Target, the C-terminal domain of human glutathione S-transferase P: DQQEAALVDMVNDGVEDLRCKYISLIYTNYEAGKDDYVKALPGQLKPFETLLSQNQGGKTFIVGDQISFADYNLLDLLLIHEVLAPGCLDAFPLLSAYVGRLSARPKLKAFLASPEYVNLPI

Starting binder, a nanobody: EVQLVESGGGLVQPGRSLTLSCAASGFPFKLFKSGWYRQAPGKQRELVAAIRLDVTYYADSVKGRFTISRDNAKNSIYLQMNSLRPEDTALYYCAAGPHPGEGYYWGQGTQVTVSS

Predicted starting complex, target first:
Amino acid sequence: DQQEAALVDMVNDGVEDLRCKYISLIYTNYEAGKDDYVKALPGQLKPFETLLSQNQGGKTFIVGDQISFADYNLLDLLLIHEVLAPGCLDAFPLLSAYVGRLSARPKLKAFLASPEYVNLPI
Amino acid sequence: EVQLVESGGGLVQPGRSLTLSCAASGFPFKLFKSGWYRQAPGKQRELVAAIRLDVTYYADSVKGRFTISRDNAKNSIYLQMNSLRPEDTALYYCAAGPHPGEGYYWGQGTQVTVSS
């Protein structure tokens, strides 16, 4: 519905904001900036834990009761940060459970392998 | 500075196998979204295989024959090419970047020629 679509757009915008910071670190400032980035990371992740808690106690999806592009986008963001900073989700039980739950879904694995998502021919 | 160096190309008979390697320097490869492209003469460059967060993708033309992998300790990705066909003949490029919507780093390419 329109309210859920607006929330999906908001979540996607928030995900892209953090993704842009990640890309900036990786491309331009990795060696000098990594420690400060990782130190700031809990504050950047907290809003997503809060949003998850506000949707059915964080037991389903980031918005609503059906999976959406926002979940795919958020999952990708969380996975790349676990590679950068192993254990970064340890303080966020809902995000940790969310990652485990969504990563096990067959349709999600197919999407994460898709050309649209991997996007190597851009 | 990021550099990608391909190796392993060559001339092989149809039905045989080759393994391509791409070594990265200047950046931890595990943070890369990476893959292999190929370009045959007179054709556009096409995606062959990709790997991101241990999730892999293959073009339909190579599924079941090619396998991409990543070795984080050696900072490298590989393309195992089995059951090679003449239409696999191309210049193969390694490509990588932190995100698909940003610029990619490219290698110089390694030639694979499949011919009797």

The target site combines a largely hydrophobic helical surface (Ile23, Ile26, Tyr27, Tyr30, Val83, Leu84), charged residues (Glu16, Arg19, Asp76) and a loop from Pro115 to Ile122. The binder meets it with three loops, CDR1 to CDR3, and some framework. Numbering is sequential along each chain, not by antibody convention. Structures and outcomes alike are computed, so every verdict comes from a model rather than an assay. Each mutant is built on and compared with the incumbent, the best design so far.

## Mutant 1: P100I

Does P100I, in CDR3, do anything to predicted binding?

Result: Not really, and the starting design stays. Ile100 keeps proline's contact with target Val118 and adds Asn119. The binder shifts, gaining hydrogen bonds to the target's loop but losing helical contacts, changes that may cancel out.

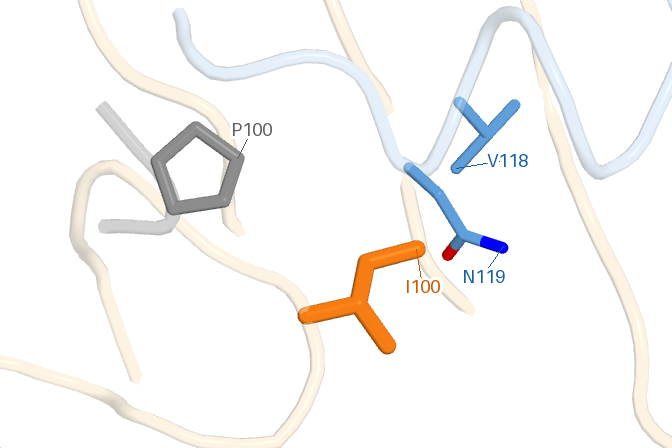
P100I near target Val118 and Asn119, with the old binder laid onto the new pose (old side chain gray, new orange, target residues blue). Only one of the repeated predictions is pictured each time, with dashes for its possible hydrogen bonds; the discussion ignores those that don't recur across predictions.

## Mutant 2: P98F

Should the CDR3 mutant P98F bind worse than the incumbent?

Result: Yes, it is predicted to bind worse. Pro98 rests against target Ile26 and Tyr27, whereas with phenylalanine the binder cannot be placed reliably. The ring may be too bulky, but there are no dependable contacts to confirm that.

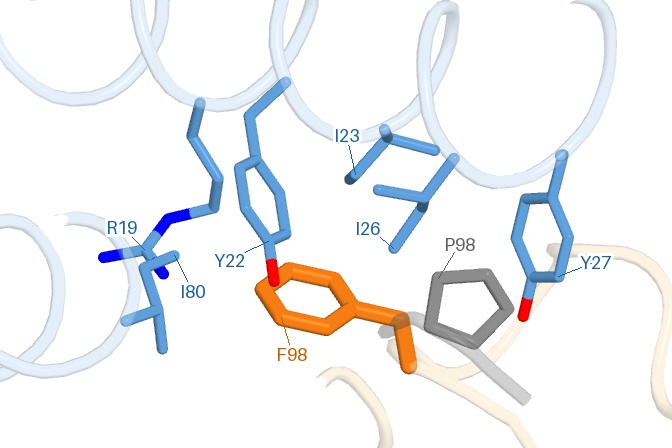
P98F with target Arg19, Tyr22, Ile23, Ile26, Tyr27 and Ile80.

## Mutant 3: K33I, P98I, P100I, Y104T

Does combining K33I in CDR1 with P98I, P100I and Y104T in CDR3 improve predicted binding?

Result: Yes, and this becomes the incumbent. Lys33 only grazes target Leu120, while Ile33 packs against it and Val118. Ile98 adds target Ile23 to proline's contacts, position 100 moves from Val118 to Ile23, and position 104 from Leu120 to Pro121. A better hydrophobic fit is plausible, though no single replacement can take the credit.

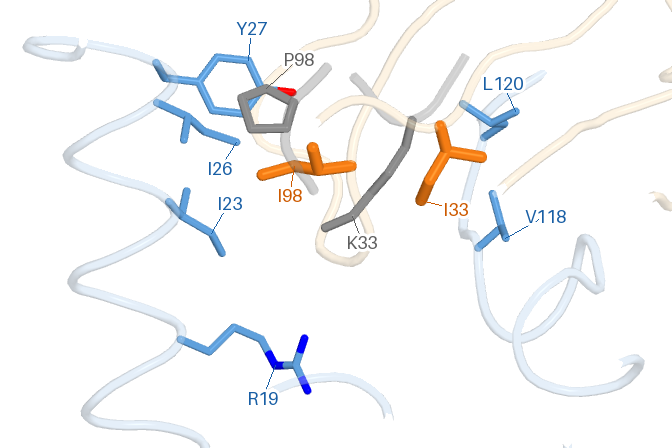
P98I and K33I with target Arg19, Ile23, Ile26, Tyr27, Val118 and Leu120.

## Mutant 4: E102L

If we introduce E102L in CDR3, should the binder improve?

Result: No, expect no meaningful change, so the incumbent stays. Glu102 lies against target Ile23 and Tyr27. Leu102 exchanges that packing for a hydrogen bond from its backbone to Tyr27, so the hydrophobic side chain apparently adds little.

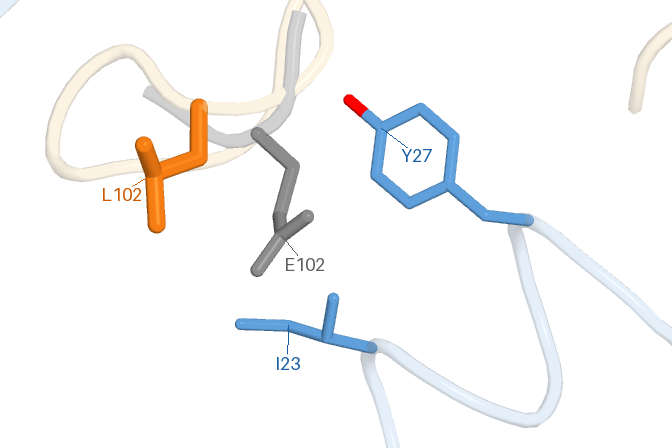
E102L with target Ile23 and Tyr27.

## Mutant 5: I33T

Were the binder to carry I33T in CDR1, how would it fare?

Result: Likely slightly better, and Thr33 is carried forward. Both side chains touch target Val118 and Leu120, so the contacts do not explain the gain. Perhaps the smaller, partly polar threonine better suits the nearby loop backbone.

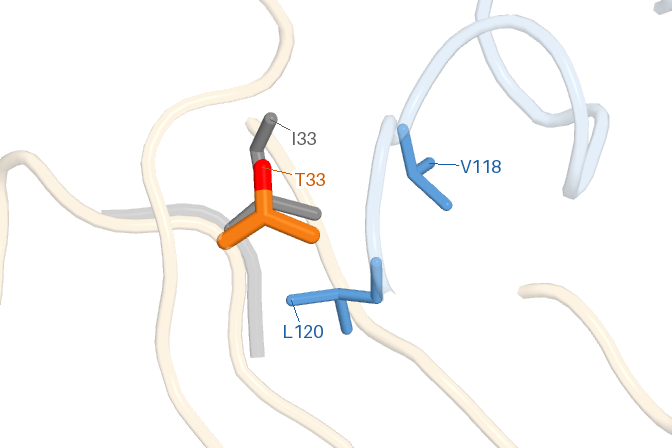
I33T with target Val118 and Leu120.

## Mutant 6: I100Q

Does I100Q, in CDR3, affect binding at all?

Result: Yes, it strengthens predicted binding and joins the incumbent. Ile100 only brushes target Arg19, Ile23 and Asn119; Gln100 does likewise and also approaches Glu16. An amide plausibly suits these mostly polar surroundings. Elsewhere, binder Lys30 gains a hydrogen bond to the target's Val83 backbone, while binder Tyr37 loses one to Leu120.

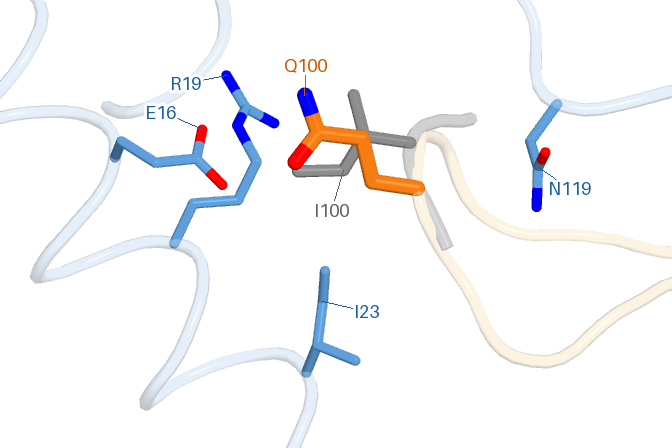
I100Q with target Glu16, Arg19, Ile23 and Asn119.

## Mutant 7: H99Y

Should H99Y, in CDR3, leave binding worse than the incumbent's?

Result: No, it is predicted to be about the same, and His99 stays. Histidine contacts target Arg19 and Tyr117, hydrogen-bonding to the latter's backbone. Tyr99 keeps Arg19 and trades Tyr117 for packing and a hydrogen bond with Asn119, seemingly an even exchange.

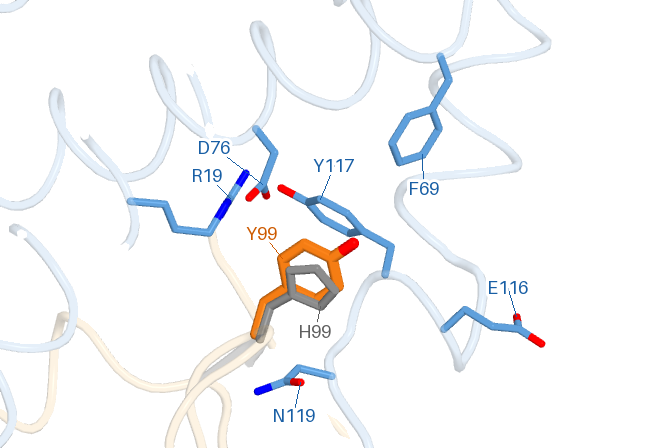
H99Y with target residues including Arg19, Tyr117 and Asn119.

## Mutant 8: V55A

Does the CDR2 replacement V55A improve on the incumbent?

Result: No, predicted binding declines. Val55 sits on target Ala113, whereas Ala55 touches Lys109 instead, and binder Thr33 and Tyr37 lose their packing against target Leu120. Valine's branched side chain may help seat this side of the binder.

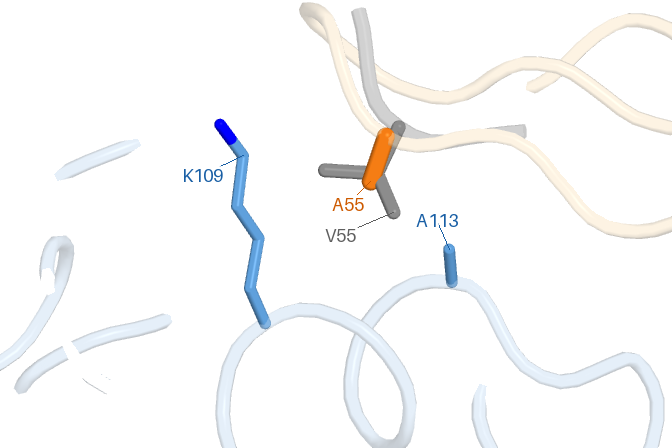
V55A with target Lys109 and Ala113.

## Mutant 9: H99Y, Q100I, G101D, G103P

If we put H99Y, Q100I, G101D and G103P into CDR3, should we expect improvement?

Result: No, expect a large decline. The binder repositions: residue 99 leaves target Arg19 and Tyr117 for Pro121, Ile100 and Asp101 settle against Asn119, and Pro103 has no lasting partner. Q100I reverses an earlier gain, and replacing two glycines may restrict the loop, but these effects cannot be separated.

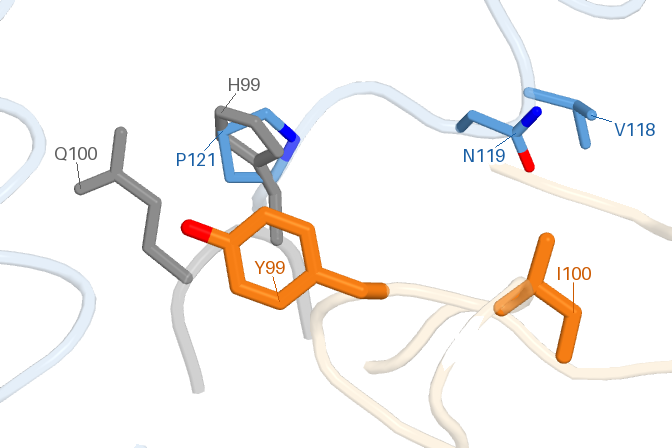
H99Y and Q100I with target Val118, Asn119 and Pro121, the old binder laid onto the new pose.

## Mutant 10: A95M

How would a binder carrying A95M, at the base of CDR3, fare?

Result: Likely worse than the incumbent. Ala95 scarcely reaches target Leu120. Met95 packs against it, but binder Tyr37 loses Leu120, Thr104 loses Pro121, and Ile98 loses its backbone hydrogen bond to Asn119. The longer side chain seems to crowd its neighbours off the target's loop.

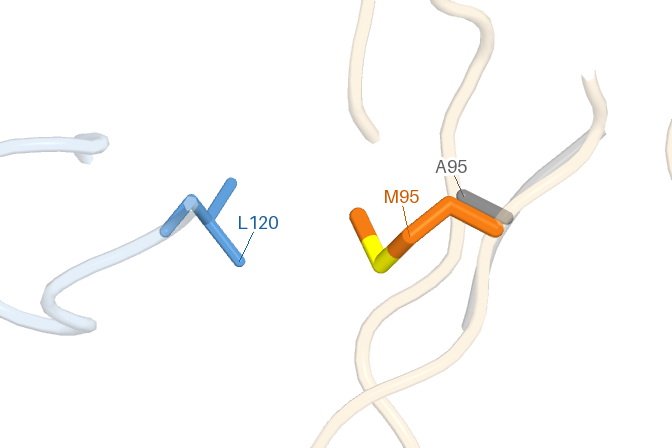
A95M with target Leu120.

## Mutant 11: E102L

Does E102L do anything to binding in the present incumbent?

Result: Yes, it slightly weakens predicted binding. Glu102 now touches target Tyr27, and Leu102 adds Ile23, but binder Thr33 and Arg52 both let go of target Val118. As before, leucine brings no net benefit, perhaps because gains and losses come together.

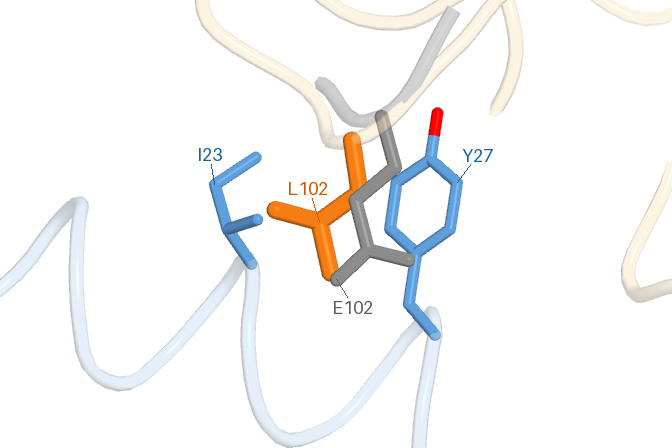
E102L with target Ile23 and Tyr27.

## Mutant 12: Y57G, Q100I, E102L, G103P

Should a mutant with Y57G in CDR2 and Q100I, E102L and G103P in CDR3 bind worse?

Result: Yes, far worse in the prediction. Position 57 loses target Pro115, positions 102 and 103 lose Tyr27, and Ile100 merely skims Val118 as the binder shifts. Lost aromatic packing and a stiffer CDR3 could both contribute, though neither is isolated.

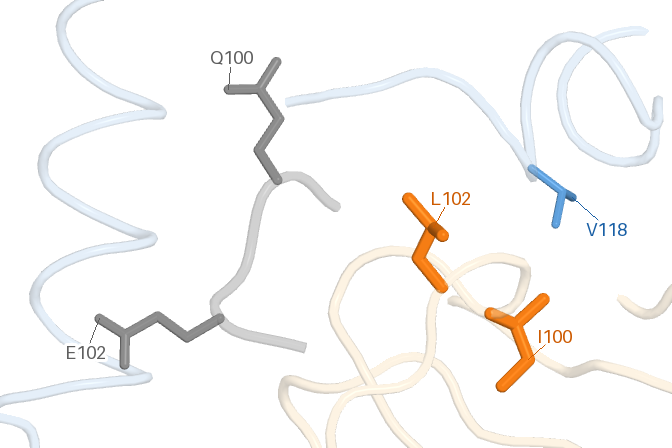
Q100I and E102L with target Val118, the old binder laid onto the new pose.

## Mutant 13: L31Y, A96W, I98F, G101V

Is binding improved by L31Y in CDR1 together with A96W, I98F and G101V in CDR3?

Result: No, predicted binding falls sharply. Tyr31 keeps leucine's partners and adds a hydrogen bond to target Tyr30. However, the pose changes, Phe98 abandons target Ile26 and Tyr27 for Val118, and Trp96 and Val101 make no stable contact. Every replacement adds bulk, so crowding is a reasonable guess.

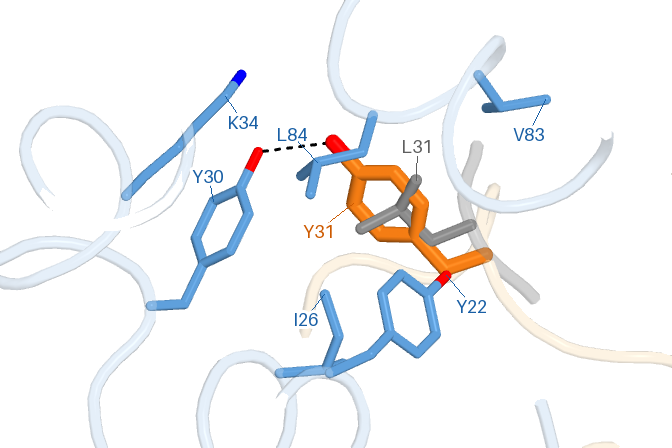
L31Y with target Tyr22, Ile26, Tyr30, Lys34, Val83 and Leu84.

## Mutant 14: G103H

If we introduce G103H in CDR3, should we expect a better binder?

Result: No, expect much the same, and Gly103 stays. Glycine lightly touches target Tyr27 and Asn119, while His103 packs against Tyr27 and hydrogen-bonds to it through its backbone. Binder Ile98 meanwhile loses target Ile26 and Asn119, which may offset the gain.

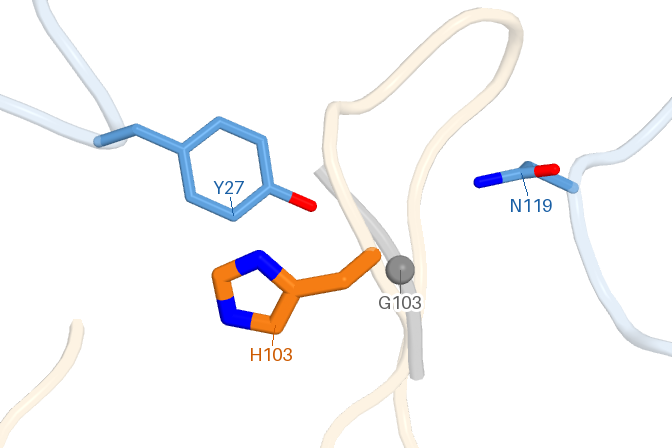
G103H with target Tyr27 and Asn119.

## Mutant 15: G97L

Were CDR3 to carry G97L, how would the binder compare with the incumbent?

Result: Likely worse. Gly97 just reaches target Asn119 and Leu120. Leu97 presses on Leu120, but binder Thr33 loses both Val118 and Leu120. As at position 95, a larger residue appears to displace existing packing.

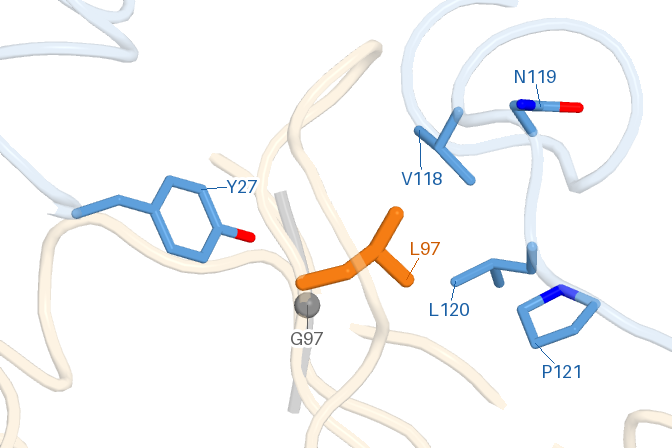
G97L with target Tyr27, Val118, Asn119, Leu120 and Pro121.

## Mutant 16: H99Q

Does H99Q, in CDR3, make any difference to binding?

Result: Yes, it weakens predicted binding. Gln99 gives up histidine's contacts with target Arg19 and Tyr117 for Ile23 and Asn119. Tyrosine also loses Tyr117, yet keeps Arg19 and does no harm, suggesting that an aromatic ring against Arg19 is what matters.

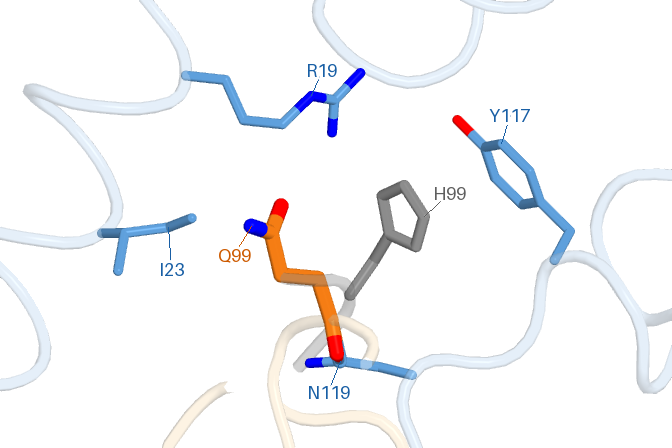
H99Q with target Arg19, Ile23, Tyr117 and Asn119.

## The final design and its lessons

The best design overall is mutant 6: EVQLVESGGGLVQPGRSLTLSCAASGFPFKLFTSGWYRQAPGKQRELVAAIRLDVTYYADSVKGRFTISRDNAKNSIYLQMNSLRPEDTALYYCAAGIHQGEGTYWGQGTQVTVSS

It carries K33T, P98I, P100Q and Y104T and is predicted to bind far better than the start, with moderate confidence in the modelled interface.

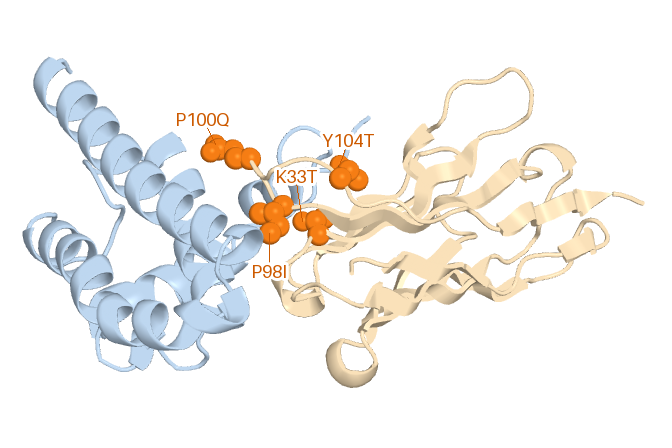
The whole final complex, target pale blue and binder pale orange, with side chains that differ from the start as orange spheres.

On the target's helices, the predictions favor medium-sized aliphatic side chains: binder Leu31 against Ile26, Tyr30, Val83 and Leu84, Ile98 against Ile26 and Tyr27, and Val55 against Ala113. Along the target's loop, binder Thr33 covers Val118 and Leu120, Tyr57 meets Pro115, and Tyr37, Thr104 and Trp106 gather at Pro121. Near the target's charges, binder Arg52 forms a salt bridge with Asp76, and the predictions favor an aromatic ring at 99 and polar glutamine at 100. Single replacements support the choices at 33, 55, 99 and 100; the others rest on modelled contacts or combined changes.

The predictions disfavor phenylalanine at binder position 98, large side chains at 95 and 97, alanine at 55 and glutamine at 99. Leucine at 102 offers nothing, and proline at 103 is suspect, though only tried alongside other replacements. Above all, they favor preserving the packing around target Val118 and Leu120 over forcing more bulk into it.